# A nanobody against an exonuclease domain-containing protein

The target is an exonuclease domain-containing protein from Alphaproteobacteria.

Target sequence: MICDLETTGTPRVNFAEEQKRKVMTLFLDAWDEACAQGIPSELLSEVCLYLALTDLVEDHGEDDVADIIETLPYRIRTGEFTMEEERH

Starting nanobody, numbered sequentially rather than by an antibody scheme: QVQLQESGGGLVQPGGSLRLSCAASGFTFSLYRMYWVRQAPGEGREWVSMISDDGSYIFYADSVKGRFTIARDNVKNTLYLLMDSLKSDDTAVYYCAAKRYDPSVDKLYKHWGQGTQVTVSS

Computed backbone of the complex, before any changes:
């Protein structure tokens, strides 16, 4: 799908947003496949966090990644990662 | 505003069939991955099946594969679970759930239904 250079009447497609959407789809598919195999979600979360951290450390170094991680407690407590829920 | 309402549960004999429905309102149904999840008394929730937003990708738990069929109707905003060859082990409350990632606001949305009871008498 190509929408990138249309200048009349059509919104521009953000290619970074498209790439993130594709990656999210791939990971959600893999997540659901693992659930179908009976893998507990806690283990999936642990593995994903480990893979993300090892990749970030390789690219940016331990100190920079640790600085980023230090921001997470506040962001978690203020609801950045809290999904919308309509249950009791 | 957002609602997921399951229906079609009930009491059925082993080997019987049921069709569950989940009616969605208050959100753009066609953008969501849809799920069936069940919970038997005294147990945790068990993932049953998933269907992607356009219906092109479907997964089933091994325990229901070959017996259950998930489907969606994006015009009627309804999710279905056709259950055949029911066993006593299928007795549970069945929930539908919806999950969507919106890259324009970088947010993951998730909604749960109220559940419908399925009882397979043995």
């Amino acid at each position: 799908m190509i929408c990138d250079l249309e200048t009349t009447g059509t919104p521009r497609v953000n290619f970074a947003e498209e790439q993130k959407r594709k990656v999210m789809t791939l990971f959600l598919d893999a997540w659901d496949e693992a659930c179908a195999q009976g893998i507990p979600s806690e283990l999936l979360s642990e593995v994903c966090l480990y893979l993300a951290l090892t990749d970030l450390v390789e690219d940016h170094g331990e100190d920079d990644v640790a600085d980023i991680i230090e921001t997470l407690p506040y962001r978690i407590r203020t609801g950045e990662f809290t999904m919308e829920e309509e249950r009791h | 505003q957002v609602q997921l309402q399951e229906s079609g549960g009930g009491l059925v004999q082993p080997g019987g069939s049921l069709r569950l429905s989940c009616a969605a309102s208050g959100f753009t149904f066609s953008l969501y991955r849809m799920y069936w999840v069940r919970q038997a008394p005294g147990e945790g929730r068990e993932w049953v099946s998933m269907i992607s937003d356009d219906g092109s990708y479907i997964f089933y738990a091994d325990s229901v594969k070959g017996r259950f069929t998930i489907a969606r109707d994006n015009v009627k905003n309804t999710l279905y679970l056709l259950m055949d060859s029911l066993k006593s082990d299928d007795t549970a409350v069945y929930y539908c759930a919806a999950k969507r990632y919106d890259p324009s606001v970088d947010k993951l949305y998730k909604h749960w239904g109220q559940g419908t009871q399925v009882t397979v008498s043995s």

All structures and binding outcomes described here are computed predictions, not measurements.

## The binding loops along the target's helix

What happens when the binder takes Y101S and D106Q, both in CDR3? Predicted affinity decreases, so the starting design stays. In that design, Y101 rests against the target's K20 and M24, and D106 forms a salt bridge with the same lysine. The candidate gives up both ring and charge and cannot be placed reliably on the target, leaving each change's share unclear.

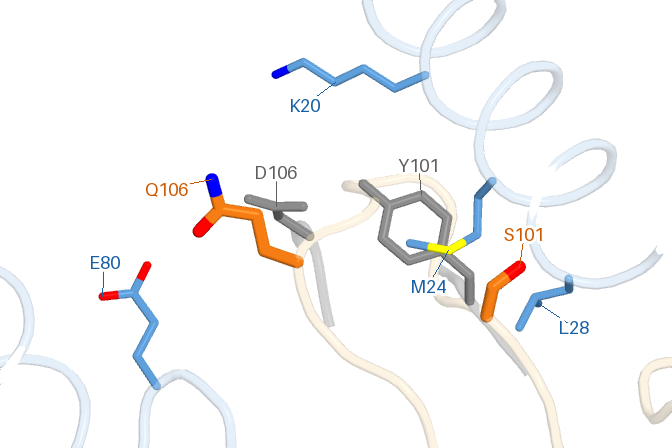
Y101S and D106Q near target K20, M24 and L28, with old side chains gray, new ones orange and target residues blue. Throughout, dashed lines are the polar contacts of just the one model drawn; a bond that most other predictions lack is treated as absent in the text.

How does the binder fare with R33Y in CDR1 and F59Y in CDR2? Computed binding goes down sharply. R33 lies against target L28 and D29 and forms salt bridges with D29 and D32, while F59 meets target E33 and A36. Tyrosine cannot supply arginine's positive charge, which may be why no convincing complex emerges.

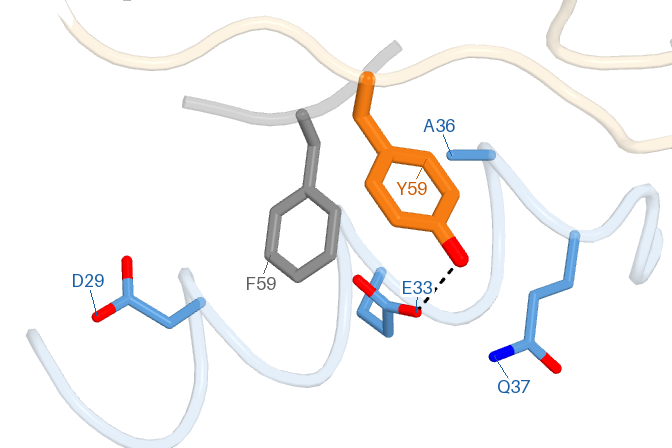
F59Y beside target D29, E33, A36 and Q37.

What does Y101L do on its own? It makes a much poorer predicted binder, with no dependable bound arrangement. Leucine is hydrophobic but shorter than tyrosine and branched. The target's M24 and the hydrocarbon stem of its K20 probably suit a broad, flat ring better.

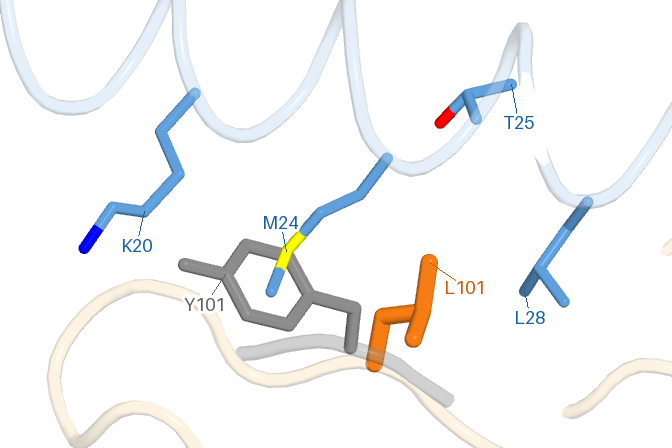
Y101L among target K20, M24, T25 and L28.

## CDR3 and the target's methionines

What about L108M, further along CDR3? Predicted affinity increases, and this candidate becomes the best design so far. Leucine reaches only the target's M83, whereas methionine also meets its M24 and L28, suggesting that a longer, flexible chain spans this hydrophobic patch better. Elsewhere, binder D62 gains a backbone hydrogen bond with target A36, while Y57 and F59 ease away from target D29 and A36, respectively.

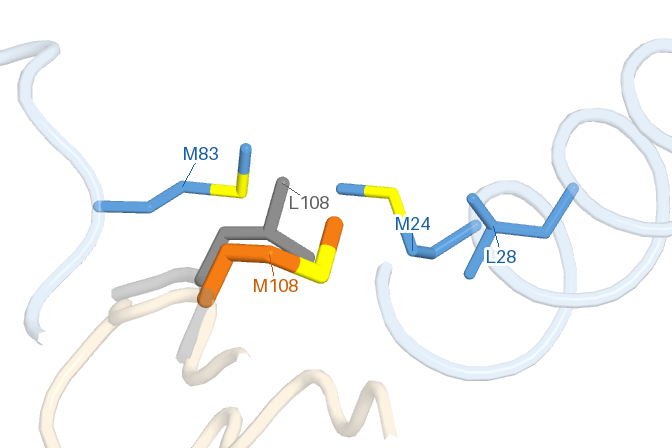
L108M with target M24, L28 and M83.

With M108 in place, how do the CDR3 changes Y101L and S104D turn out? Predicted binding is greatly reduced, and the binder's placement becomes uncertain. S104 only grazes target E17, where an aspartate might meet repulsion. Taking the ring away from target K20 and M24 could be explanation enough, given what Y101L does alone.

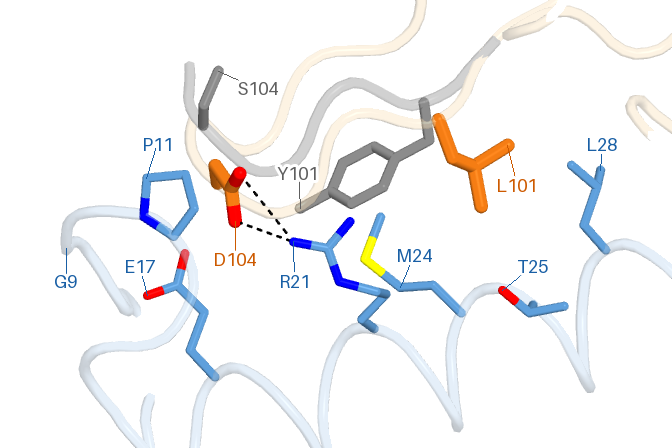
Y101L and S104D near target E17, R21, M24 and L28.

Suppose M108L is paired with its neighbour Y109K: what follows? Predicted binding is essentially unchanged, and neither change is kept. Leucine again reaches only target M83, and K109 loses tyrosine's faint touch on target E84. A new hydrogen bond from binder K107 to the backbone of target E80 may offset the lost packing.

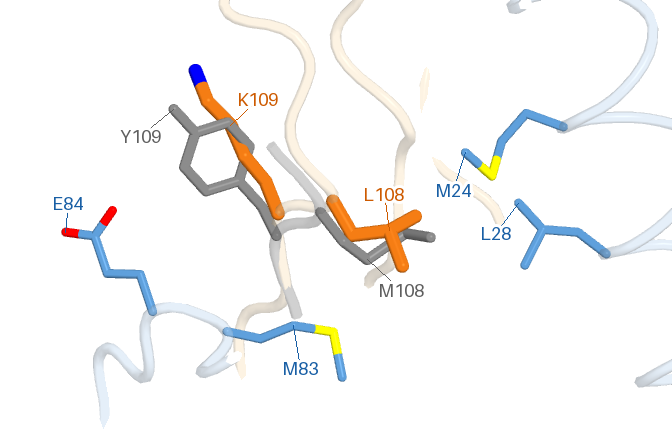
M108L and Y109K beside target M24, L28, M83 and E84.

## CDR1, CDR2 and the acidic patch

What if M108L comes with F59Y instead? Computed binding goes down. In the best design so far, F59 lies against target D32 and E33, but tyrosine keeps only E33. Leucine also gives up target M24 and L28. Either loss could matter, and a new hydrogen bond from the binder's S104 backbone to target E17 apparently does not compensate.

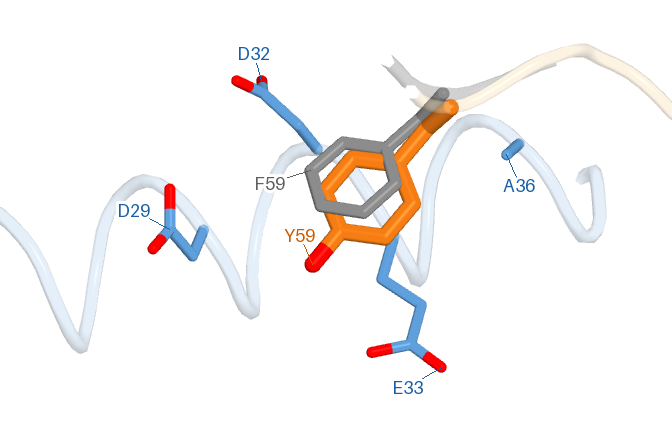
F59Y facing target D29, D32, E33 and A36.

How does the binder respond to R33W with Y101I? Predicted affinity decreases steeply, and no trustworthy complex forms in the model. Tryptophan cannot make arginine's salt bridges to target D29 and D32, and isoleucine offers no ring to target K20 and M24. Both losses plausibly contribute.

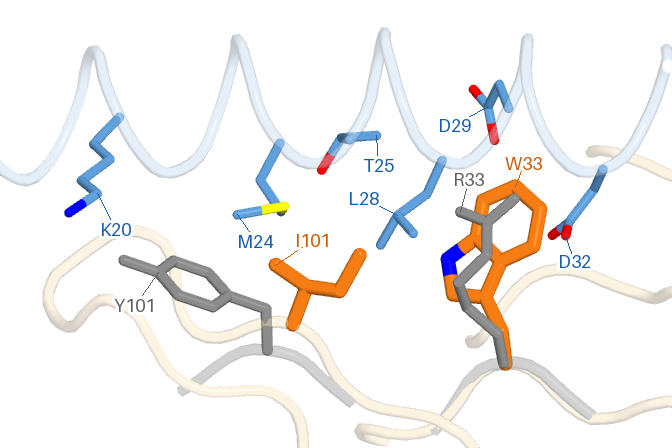
R33W and Y101I laid onto the earlier design's pose, near target K20, M24, D29 and D32.

What comes of R33K together with Y57N in CDR2? This candidate is a poorer predicted binder. Lysine keeps both salt bridges to target D29 and D32, but trades packing against target L28 for a hydrogen bond to its backbone. N57 hydrogen-bonds to target D29, which tyrosine only brushes. These contacts do not clearly explain the decline, though arginine's broad, flat tip may offer something beyond charge.

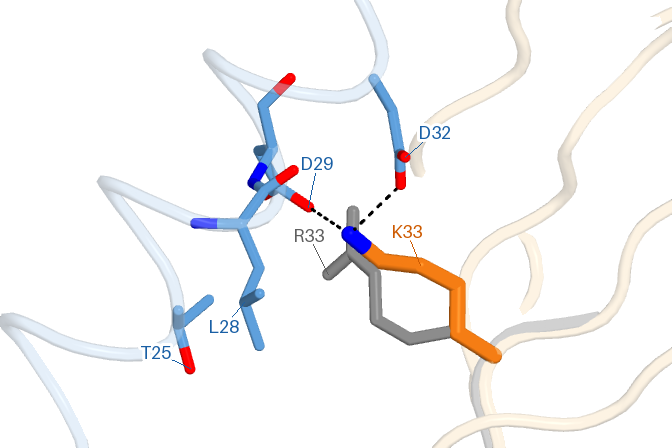
R33K with target T25, L28, D29 and D32.

Where do two lysines, F59K and Y109K, lead? Predicted binding is improved, and both are carried forward. K59 still lies against target E33 and adds a salt bridge to it, while position 109 remains only lightly in touch with target E84. Charge pairing is the likelier cause, although F59K is not tested alone. Binder Y57 also settles onto target D29, hydrogen-bonding to its backbone, and Y101 reaches target R21, while binder D62 and P103 release target A36 and E17.

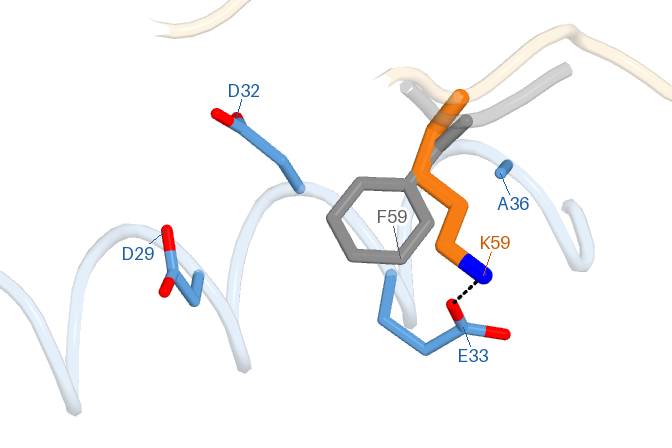
F59K beside target D29, D32, E33 and A36.

## The length of CDR3 and the edge of CDR2

What is the effect of Y101V with M108F? Computed binding goes down heavily, leaving no reliable bound structure. Valine is probably too short to cover target K20, R21 and M24 as tyrosine does. Phenylalanine is stiffer than the methionine lying against target L28 and M83, but its own effect cannot be separated out.

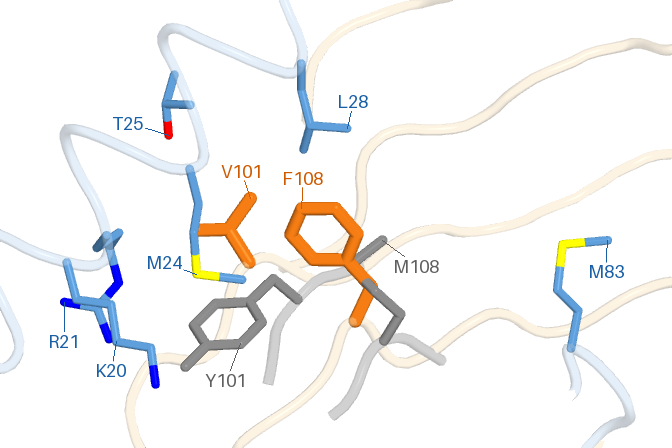
M108F and Y101V among target K20, R21, M24, L28 and M83.

How do D106I and H111G, both in CDR3, play out? The result is a far poorer predicted binder. Isoleucine cannot form a salt bridge and scarcely reaches target K20, while glycine loses most of histidine's contact with target E86. New hydrogen bonds from binder K107 to the target backbone at G79 and T82 do not appear to make up for these losses.

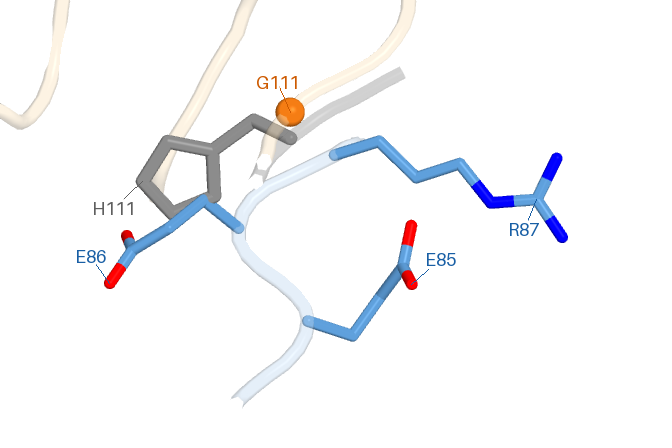
H111G next to target E85, E86 and R87.

What does combining Y57S with M108L do? Predicted affinity holds about level, and the best design so far stays. Serine loses tyrosine's packing and hydrogen bond at target D29, and leucine keeps target M83 but not L28. Neighbours may compensate, as binder R33 gains a hydrogen bond to the backbone of target T25 and K59 leans onto target D32.

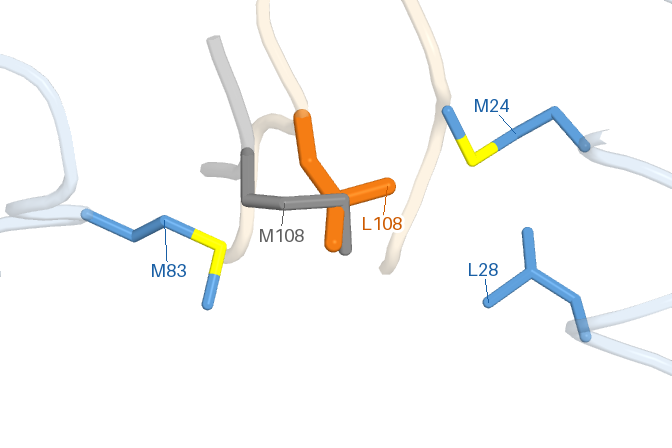
M108L with target M24, L28 and M83.

And if Y57S is joined by K107Q in CDR3? Computed binding again stays about the same, and neither change is adopted. Position 57 lets go of target D29, and glutamine drops lysine's hydrogen bond to the backbone of target E80. Both contacts seem dispensable, at least when binder K59 and P103 pick up packing against target D32 and E17.

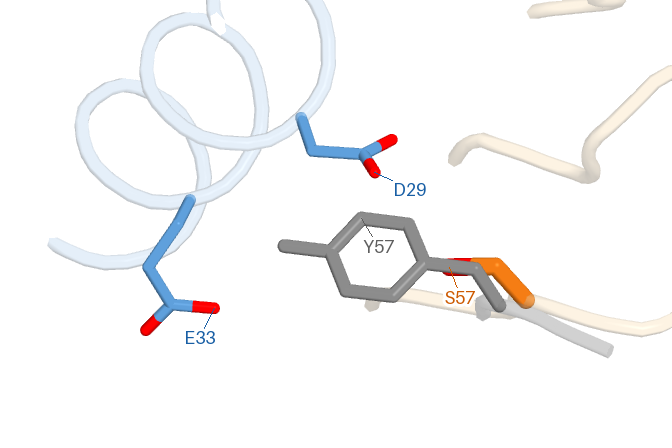
Y57S near target D29 and E33.

How does CDR3 take Y101D with P103A? Predicted binding is strongly reduced. Aspartate keeps contact with target M24 but loses K20 and R21, despite their positive charges. Alanine gives up proline's packing against target R21 and merely skims E17. A complementary charge seems a poor substitute for the surface these two rings provide.

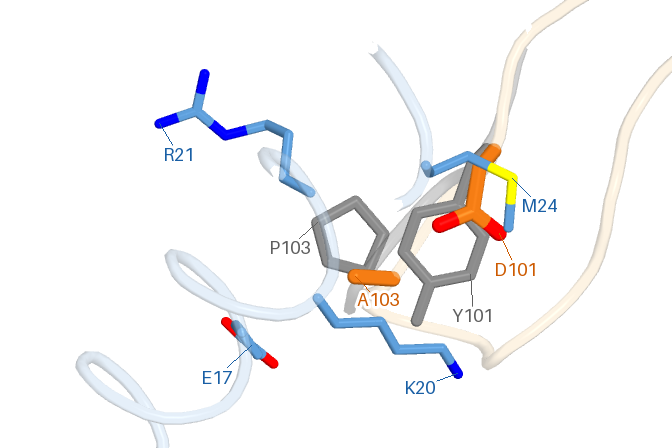
Y101D and P103A beside target E17, K20, R21 and M24.

What results from K99L and K109Y in the same loop? Computed binding goes up, making this the best design so far. Each lysine makes only glancing contact, whereas L99 sits against target L28 and the restored Y109 against target E84. Leucine plausibly suits its hydrophobic partner better than a charged chain does, though either change may carry the gain. Nearby, binder R33 adds a hydrogen bond to the backbone of target L28, and M108 leaves that residue.

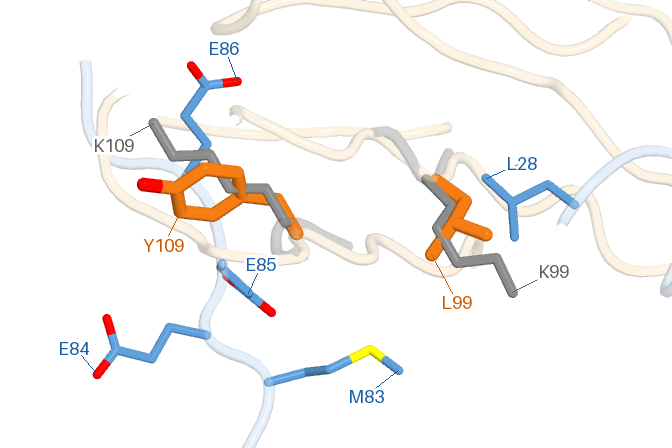
K99L and K109Y with target L28, M83, E84 and E86.

## CDR1 alongside CDR3

What do G26K and R33E do in CDR1? Predicted affinity decreases markedly, and the model finds no settled placement. G26 has no lasting target contact to lose, but R33E puts a negative charge where arginine pairs with target D29 and D32. Repulsion there is the likeliest explanation.

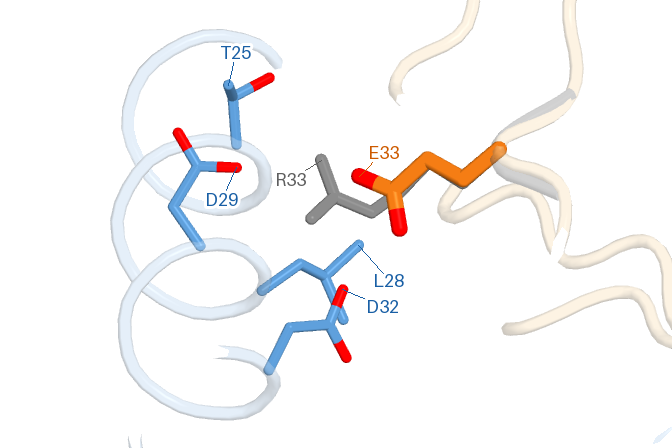
R33E laid onto the earlier design's pose, beside target T25, L28, D29 and D32.

How about G26D in CDR1 with D106S in CDR3? This candidate is a better predicted binder, and both changes are kept. Serine replaces the salt bridge to target K20 with a hydrogen bond. D26 only brushes the target's tail at E86, R87 and H88, but binder Q3 now hydrogen-bonds to the backbone of target E86, and binder T28 to target H88. The gain may therefore come indirectly through the tail, although neither change is isolated.

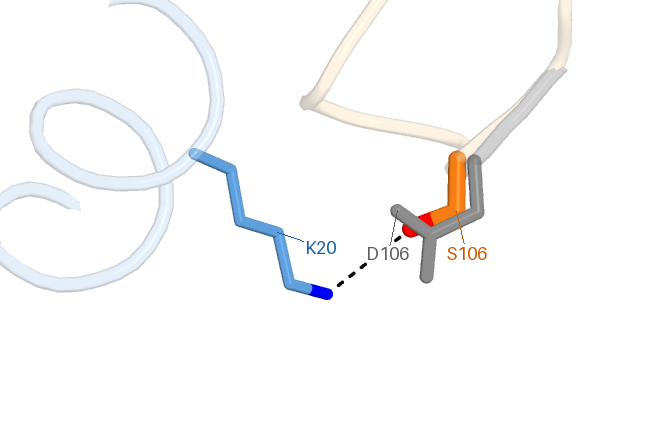
D106S next to target K20.

What happens with R33K and L99M together? Computed binding goes down substantially, so neither is retained. Lysine preserves the salt bridges to target D29 and D32 but loses both the packing and the backbone hydrogen bond at target L28. Methionine leaves L28 too, and binder Y57 loses its hydrogen bond to target D29. Charge pairing alone appears insufficient when the target's L28 loses these partners.

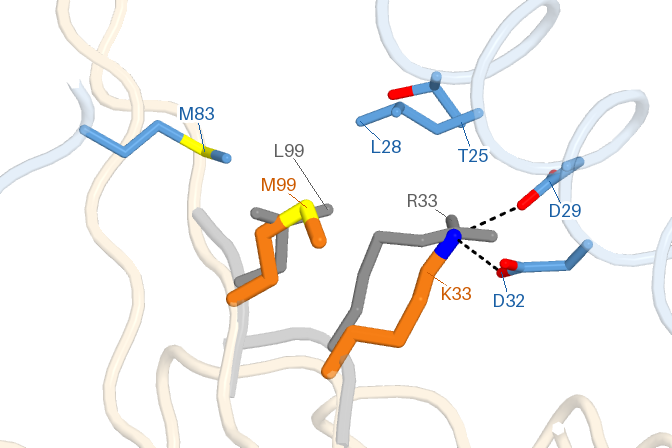
R33K and L99M near target L28, D29, D32 and M83.

## The whole interface

The best design overall carries G26D, F59K, K99L, D106S and L108M, and it is a far better predicted binder than the start, with a confidently modelled interface.

Final sequence: QVQLQESGGGLVQPGGSLRLSCAASDFTFSLYRMYWVRQAPGEGREWVSMISDDGSYIKYADSVKGRFTIARDNVKNTLYLLMDSLKSDDTAVYYCAALRYDPSVSKMYKHWGQGTQVTVSS

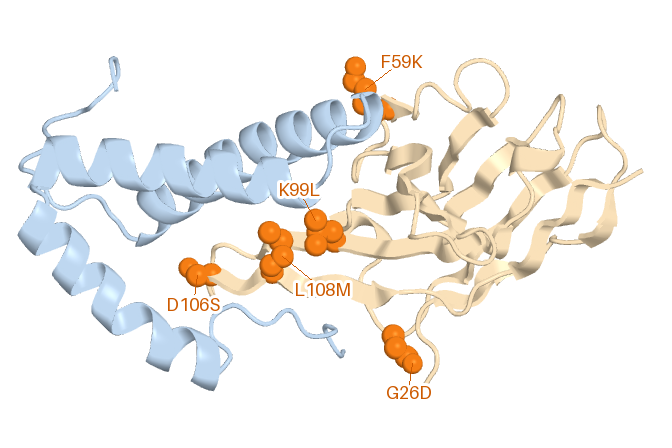
The final complex, with the target pale blue, the binder pale orange and side chains that differ from the start as orange spheres.

At the target's acidic patch, the predictions favor positive charge: arginine at binder position 33 for target D29 and D32, and probably lysine at 59 for target E33. Binder Y35, W47 and M50 also surround target D32, though no candidate varies them.

Along the rest of the helix, they favor close packing. Binder Y101 covers target K20 and M24, L99 meets target L28, and M108 spans target M24 and M83, although leucine at 108 is tolerated in some combinations. Position 106 appears to suit a small polar side chain that can bond to target K20, and it need not be charged. The target's tail, from E84 to H88, offers further support through hydrogen bonds with binder Q3, T28, Y32, K110 and H111 and a salt bridge with R100. Binder positions 57 and 107 look more forgiving.

The predictions argue most consistently against replacing binder Y101 or R33, even with lysine in the latter case, though R33 is only ever changed alongside another residue. They also disfavor making position 106 hydrophobic while removing the side chain at 111, and stripping away the packing around the target's L28.